# Fitting a minibinder to a glutaredoxin

The binder covers a largely helical surface of a glutaredoxin from Protostomia, where exposed hydrophobic side chains lie among polar and charged ones. It is a minibinder of 70 residues and three helices, with helices 1 and 3 facing the target.

Target sequence: MVKANKVVVFMKGVPEEPRCGFSNAVIKILEFHGLKPDVYSAHNVLDNEELRQDIKTFSDWPTIPQVYFNGEFIGGCDVLIKMHQNGELIEELKKIGIKSALLAAQEEKKE

Starting binder: SSARMRRLIAEGFDIVREVARRGESVDVLRRRFEEAYRRNPGVLSPAEFRFQLDLGVALFEGLLEERRNQ

In silico complex, binder last:
Amino acid sequence: MVKANKVVVFMKGVPEEPRCGFSNAVIKILEFHGLKPDVYSAHNVLDNEELRQDIKTFSDWPTIPQVYFNGEFIGGCDVLIKMHQNGELIEELKKIGIKSALLAAQEEKKE
Amino acid sequence: SSARMRRLIAEGFDIVREVARRGESVDVLRRRFEEAYRRNPGVLSPAEFRFQLDLGVALFEGLLEERRNQ
Repeated sequence: MVKANKVVVFMKGVPEEPRCGFSNAVIKILEFHGLKPDVYSAHNVLDNEELRQDIKTFSDWPTIPQVYFNGEFIGGCDVLIKMHQNGELIEELKKIGIKSALLAAQEEKKE
Repeated sequence: SSARMRRLIAEGFDIVREVARRGESVDVLRRRFEEAYRRNPGVLSPAEFRFQLDLGVALFEGLLEERRNQ
């Protein structure tokens, strides 16, 4: 499951209708970086309590949302926000072959 | 520049946390985002600002939800 796509998100709700503010924030960060639905998958843990418990045990992380790059747990909402703020998310996306829309914008403004 | 953009984005998240910590309204949050945007002309496009504002409101709602559950 966590390795089906380069980016996998476990969240409350779905990207089109997040059910908590933290899950909503994670999706908006990914969207701001230009990630389209075809490059990530999102799993609604509210539909599957076994999944909700299993992913917490797998990551050893007690909260939702959870974000995975190439099967590696990256973090939850707070971690993604920090990585977004300091530019690290651009580098992490690059490591898995995804060019952030922010990187493209920065390259255009370098002059 | 990318540095100015990153700094303004970080400022926005600091505003969210401060407004939530003080128990202020989403209207206060929106006003402070708008003020920060105006002080930094040209750093974010109107569309980028709208995304940052929507992201800030989402985080704000998450923080409020977290406080109610504690």

At the outset, binder helix 3 runs across the target from F32, past I29 and A25, to F22, while helix 1 reaches the target's H84, Q85 and Q106. However plausible they look, all the structures and binding effects here are computed, not measured. Each trial makes one or more replacements in the template, meaning the best design so far.

## The two contact helices

Trial 1. What does F13→L do in binder helix 1?

Result: It is predicted to improve binding. F13 rests against the target's I81 and Q85, whereas the smaller leucine only grazes Q85. Elsewhere, binder F51 gains the target's I29 and binder E66 leaves the target's F22. Removing the ring may let the helices settle more comfortably. L13 enters the template.

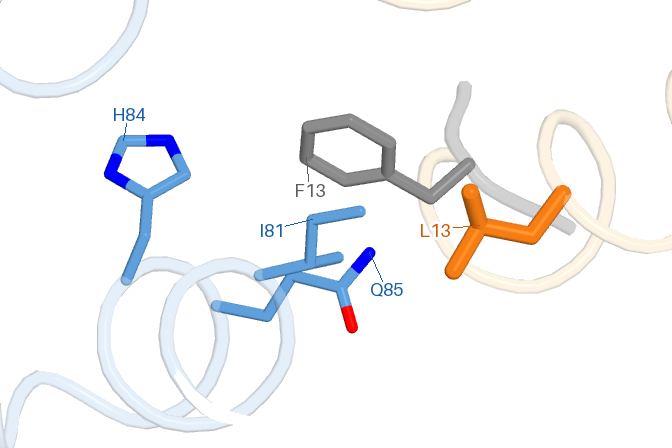
F13→L beside target I81, H84 and Q85, with the old side chain gray, the new one orange and target residues blue. Dashes in these pictures mark polar contacts in a single prediction; the text counts only contacts that most of the models share.

Trial 2. Does E61→D, a shorter acid in helix 3, make a difference?

Result: Predicted binding stays about the same. Both acids keep the negative charge and merely brush the target's G21, so length seems to matter little. The template keeps E61.

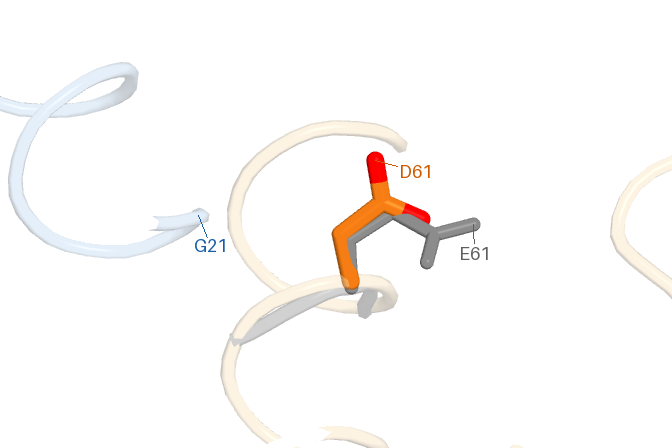
E61→D near target G21.

Trial 3. What comes of combining I9→L in helix 1, E24→Q in a loop and F60→W in helix 3?

Result: Together they are predicted to improve binding. Leucine lies against the target's Q85 just as isoleucine does, and binder positions 24 and 60 make no lasting target contact before or after. The contacts do not explain the gain, and no replacement can be singled out. All three are carried forward.

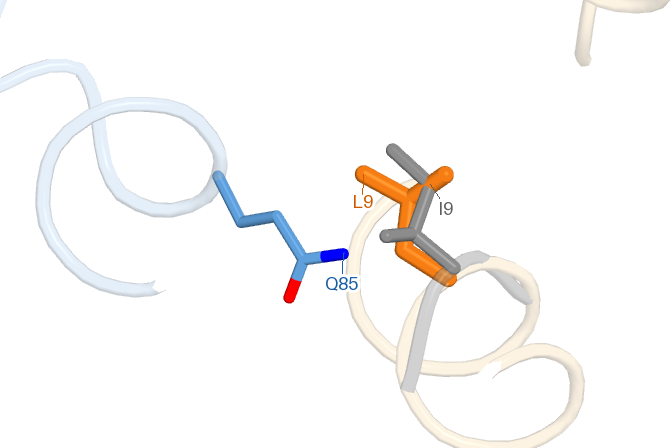
I9→L beside target Q85.

Trial 4. How does the binder respond to R4→E and V19→A in helix 1, with Q52→F in helix 3?

Result: The set is predicted to impair binding. Binder positions 4 and 19 stay clear of the target. Q52 lightly touches the target's H84 and Q85, but phenylalanine finds no steady partner, and binder D54 loses the target's K28. The ring, the charge reversal or lost internal packing could be responsible. None is kept.

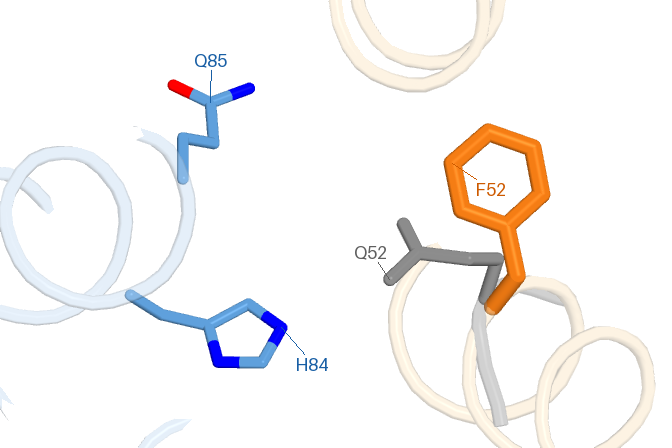
Q52→F with target H84 and Q85.

Trial 5. What about L13→I in helix 1, with Q52→E and L55→F in helix 3?

Result: This combination is predicted to impair binding severely, and no reliable bound arrangement emerges. In the template, L13 meets the target's I81, Q52 skims its H84 and Q85, and L55 sits on its A25 and I29. A ring may be too large for that last site, though the other replacements could share the blame. The template stands.

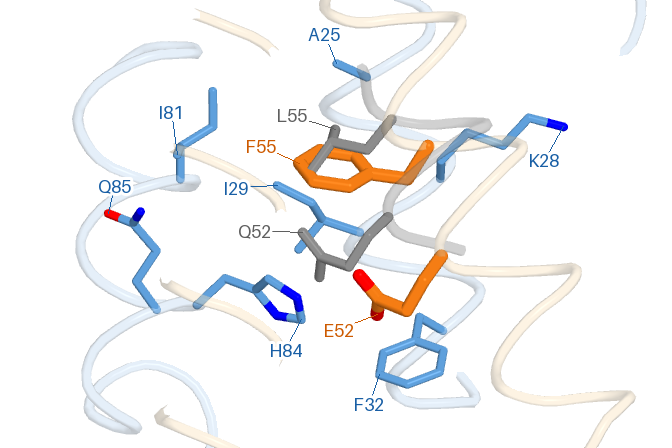
L55→F and Q52→E among target A25, K28, I29, F32, I81, H84 and Q85.

Trial 6. Does S2→E, near the start of helix 1, matter?

Result: It is predicted to impair binding. Neither residue holds a steady target contact in this template, so the contacts offer no explanation. S2 stays.

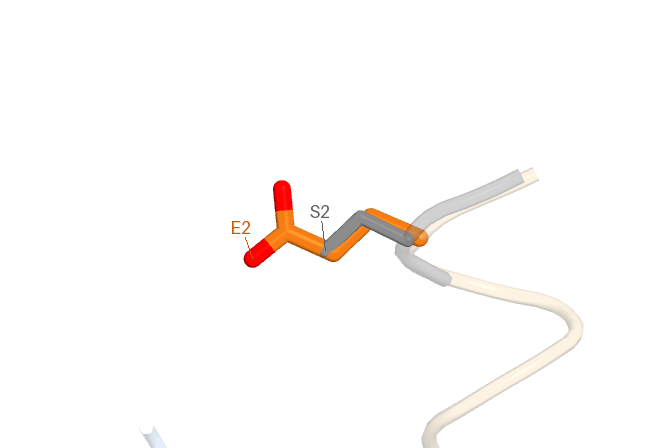
S2→E, with no target residue close enough to draw.

Trial 7. What happens with L9→F in helix 1, plus L55→I and G62→A in helix 3?

Result: The three are predicted to impair binding greatly, leaving the binder without a dependable placement. Beforehand, L9 contacts the target's Q85, L55 covers its A25 and I29, and G62 just reaches its G21 and F22. Each replacement adds bulk or moves a branch toward the backbone, so crowding is plausible, but its source is unresolved. All are discarded.

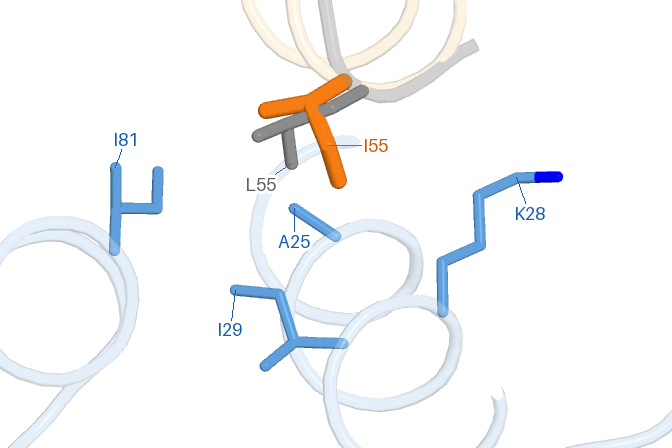
L55→I among target A25, K28, I29 and I81.

## Around the target's F32 and Q85

Trial 8. What follows from F33→L in helix 2, with F51→Q and L64→I in helix 3?

Result: They are predicted to improve binding. Binder positions 33 and 64 remain off the interface. F51 spreads over the target's K28, I29, F32 and H84, while glutamine keeps F32 and hydrogen-bonds to the backbone of the target's E31.

The binder also shifts. Its S2 and M5 reach the target's Q106, its R6 meets N86, and its L9 leaves Q85. Exchanging the ring for a slender polar side chain may allow this seating, though this trial cannot separate the replacements. All three join the template.

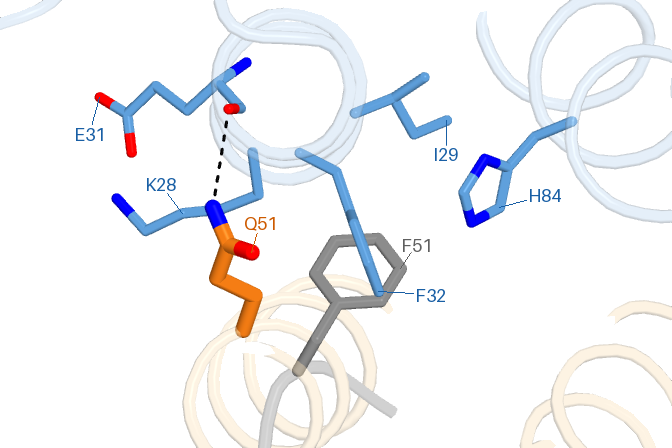
F51→Q with target K28, I29, E31, F32 and H84.

Trial 9. How do M5→F in helix 1 and Q52→D and D54→F in helix 3 fare together?

Result: They are predicted to impair binding sharply. M5 lies on the target's L102 and Q106, and Q52 on its F32, but both successors only graze the target's Q85. F54 keeps the target's K28 and adds F32, while binder S2, L9 and A10 lose their contacts with Q106, F32 and Q85 respectively. Helix 1 appears displaced, perhaps because a rigid ring cannot follow methionine's flexible path. None is adopted.

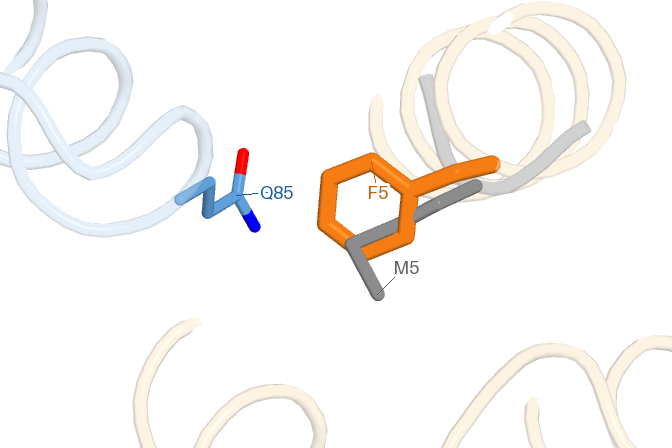
M5→F near target Q85, with the old binder laid onto the new pose.

Trial 10. What does Q51→V do alone in helix 3?

Result: Valine is predicted to impair binding heavily. It touches the target's E31 and F32, but its side chain cannot make glutamine's hydrogen bond to the E31 backbone. Binder S2 and M5 also lose the target's Q106, and A10 loses Q85. This suggests that position 51 influences how the other helix sits. Q51 remains.

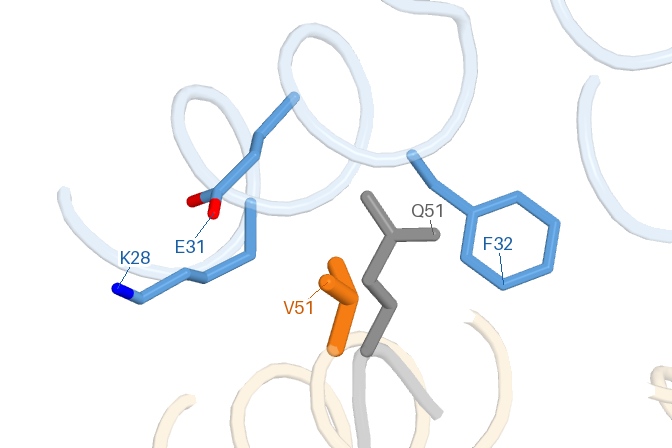
Q51→V with target K28, E31 and F32.

Trial 11. What is the effect of V16→A in helix 1?

Result: Alanine is predicted to improve binding. Neither residue has a steady target contact, yet binder M5 gains the target's K109, L9 gains L102, and the A10 backbone hydrogen-bonds to Q85. In exchange, binder R6 leaves N86, Q52 leaves F32, and Q51 loses its bond to E31. Alanine is small and favors helices, so it may help helix 1 settle indirectly. The template takes A16.

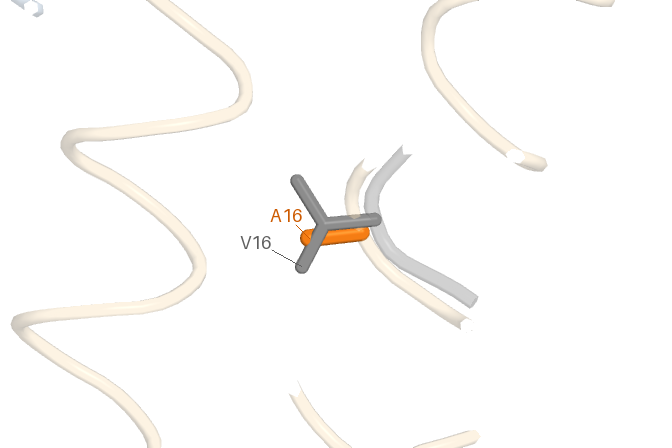
V16→A, with no target residue near enough to show.

Trial 12. What happens when Q51→F restores the original side chain?

Result: The reversal is predicted to impair binding greatly. Glutamine rests on the target's F32, and the ring adds K28, I29 and H84, with binder L59 also gaining I81. However, binder M5 loses the target's Q106 and K109, and L9 loses F32. More local contact seems to come at the expense of helix 1. Since this template lacks the E31 bond, that bond cannot be glutamine's whole advantage. Q51 is retained.

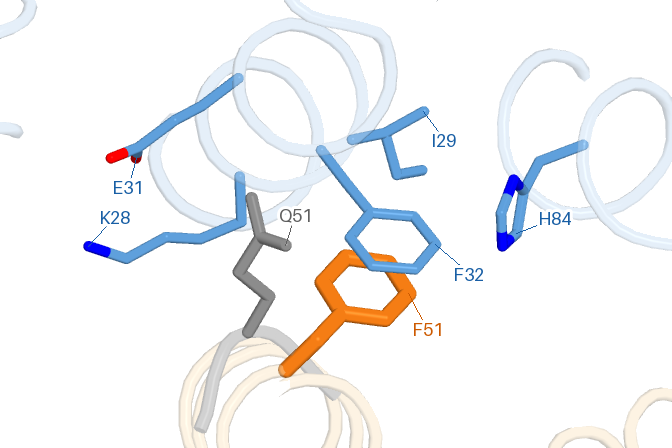
Q51→F among target K28, I29, E31, F32 and H84.

Trial 13. What about R17→L in helix 1, with Q51→A and G62→A in helix 3?

Result: The group is predicted to impair binding substantially. Leucine gives up R17's hydrogen bond to the target's Q85. A51 still meets the target's F32, and A62 presses more closely than glycine on its G21 and F22. Meanwhile binder A10 loses its Q85 bond, L13 loses I81 and L59 loses F22. The added methyl at 62 may act as a wedge, but either other replacement could contribute. The template is unchanged.

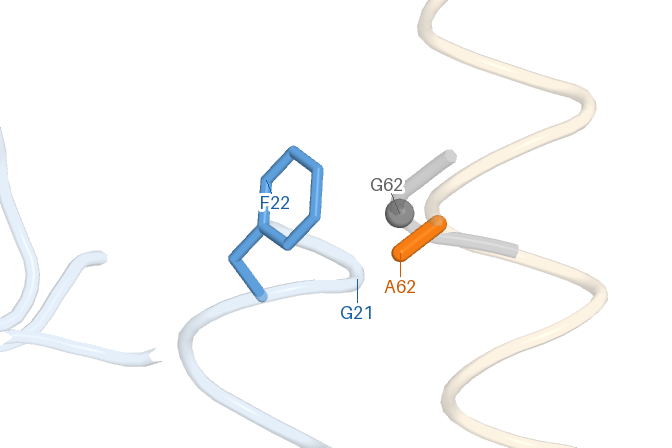
G62→A against target G21 and F22.

## The rim of the interface

Trial 14. How does S1→D, at the binder's amino terminus, turn out?

Result: It is predicted to impair binding. Serine faintly touches the target's K109, and aspartate brushes both K109 and E111. Repulsion from E111 might outweigh attraction to the lysine, although such light contacts are thin evidence. S1 is kept.

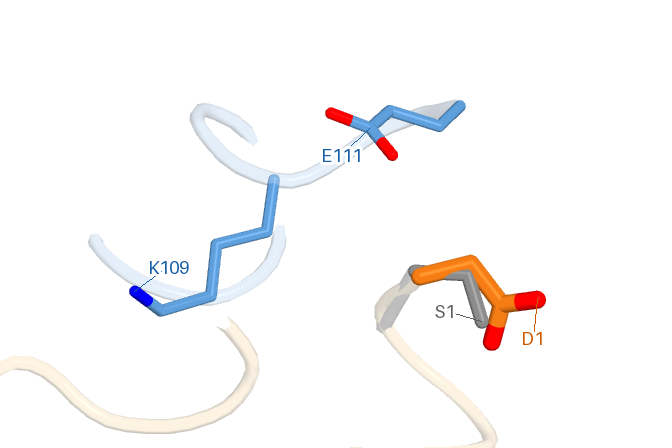
S1→D near target K109 and E111.

Trial 15. Does E61→L in helix 3 change the picture?

Result: Binding is predicted to be essentially unchanged. Glutamate skims the target's G21 and N24, while leucine settles on G21 and binder L59 loses the target's F22. As with aspartate, this peripheral position seems tolerant. E61 stays.

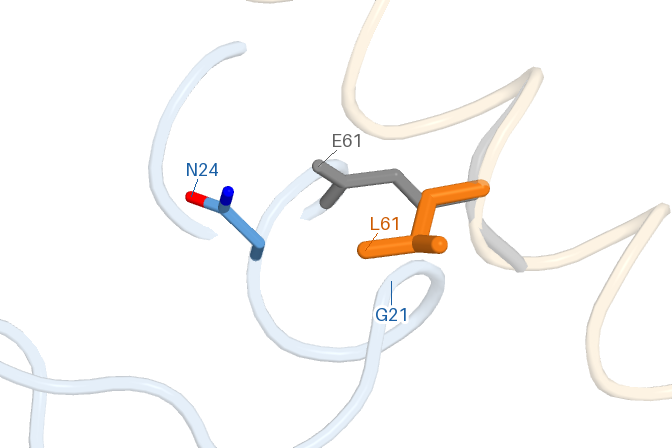
E61→L near target G21 and N24.

Trial 16. What does D54→L do in helix 3?

Result: It makes little predicted difference to binding. Both residues lie against the target's K28, whose long hydrocarbon stem can accommodate a nonpolar neighbor. Binder A10 and D14 lose hydrogen bonds to the target's Q85 and L13 leaves I81, while Q51 regains E31, R6 reaches N86 and L59 reaches I81. These exchanges may balance, and D54 remains.

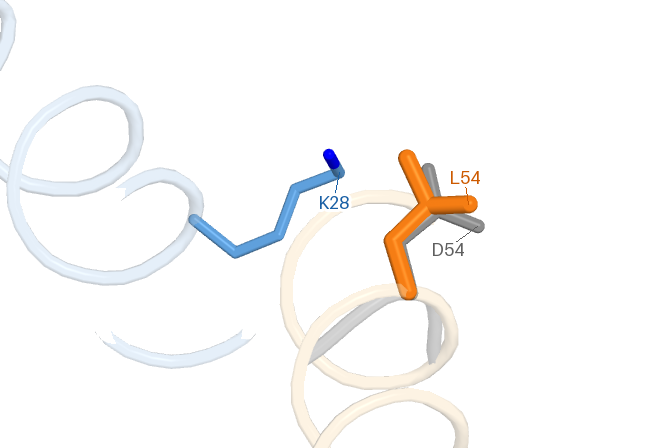
D54→L beside target K28.

Trial 17. And D54→M at the same position?

Result: Predicted binding again holds roughly level. Methionine also rests on the target's K28, with much the same exchange of contacts elsewhere. A negative charge opposite this lysine appears unnecessary. The template keeps D54.

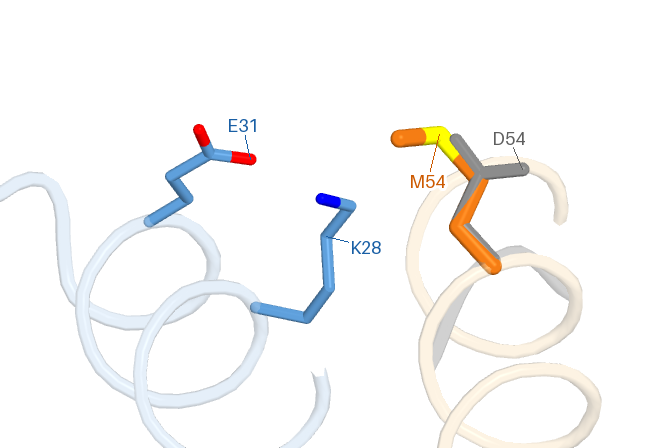
D54→M with target K28 and E31.

Trial 18. What comes of L63→V in helix 3?

Result: No appreciable change in binding is predicted. The shorter hydrophobic side chain still reaches the target's F22. Binder R17 loses its hydrogen bond to the target's Q85, suggesting that this bond is dispensable on its own. L63 is retained.

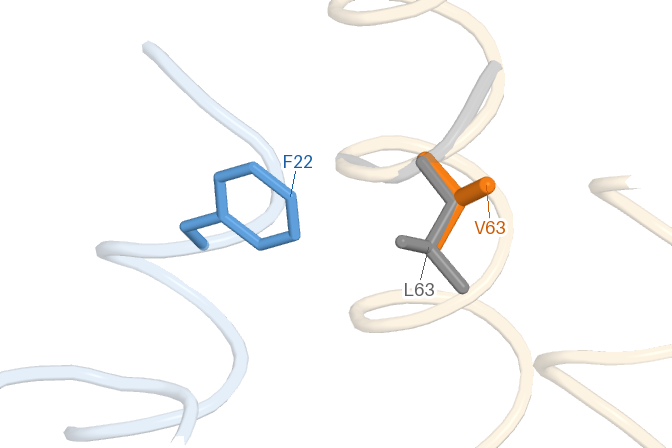
L63→V beside target F22.

Trial 19. What does V43→Q do in the loop before helix 3?

Result: The predicted effect on binding is negligible. Either residue only grazes the target's K109. Binder Q51, Q52 and L59 gain contacts while L13 and D14 lose some, apparently an even trade. V43 stays.

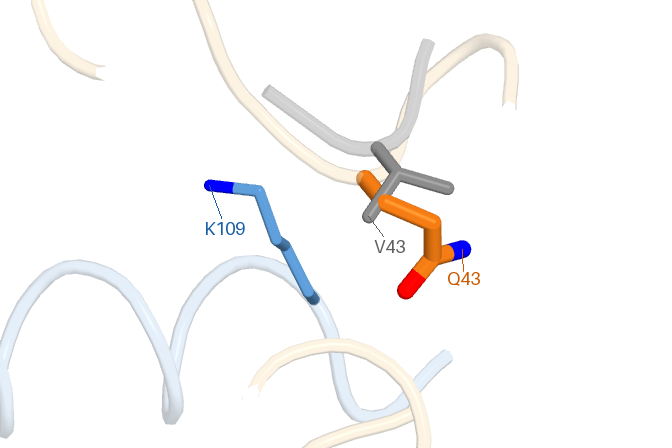
V43→Q near target K109.

## The interface as a whole

The best design is the template from trial 11, which is predicted to improve binding greatly over the start, with a confidently modelled interface. It carries I9→L, F13→L, V16→A, E24→Q, F33→L, F51→Q, F60→W and L64→I.

Final binder: SSARMRRLLAEGLDIAREVARRGQSVDVLRRRLEEAYRRNPGVLSPAEFRQQLDLGVALWEGLIEERRNQ

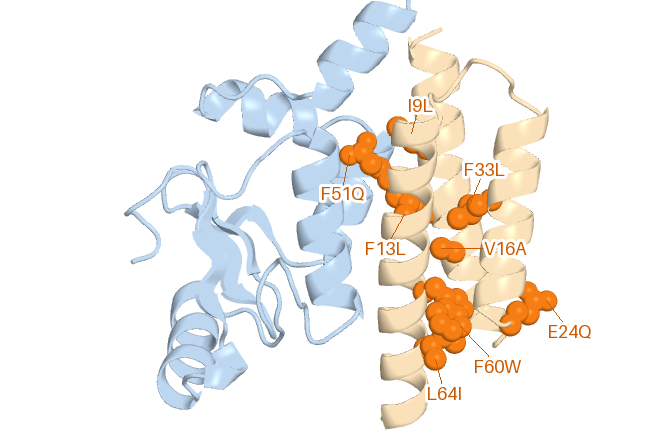
The final complex, with the target pale blue, the binder pale orange and side chains that differ from the start as orange spheres.

The predictions favor a hydrophobic stripe along binder helix 3, with L55 on the target's A25, K28 and I29, a small A58 over N24 and A25, and L59 and L63 on F22. At the edges, binder E65 hydrogen-bonds to the target's G21 backbone and E48 forms a salt bridge with K109. Beside the target's F32, binder position 51 does best with a slender, polar glutamine.

Along helix 1, the favored design uses flexible or aliphatic side chains: M5 on the target's L102, Q106 and K109, L9 on F32 and L102, and L13 on I81 and Q85. The binder's A10 backbone, D14 and R17 hydrogen-bond to the target's Q85, and a small alanine is preferred at 16, off the interface. Binder positions 43, 54, 61 and 63 leave some freedom.

The predictions disfavor phenylalanine at binder position 13, phenylalanine or valine at 51, and the acids tried at 1 and 2. Replacing M5, Q52, L55 or G62 deserves caution, though these change only within groups. Above all, they favor side chains that let both helices sit on the target together, even when a larger one would make more contact locally.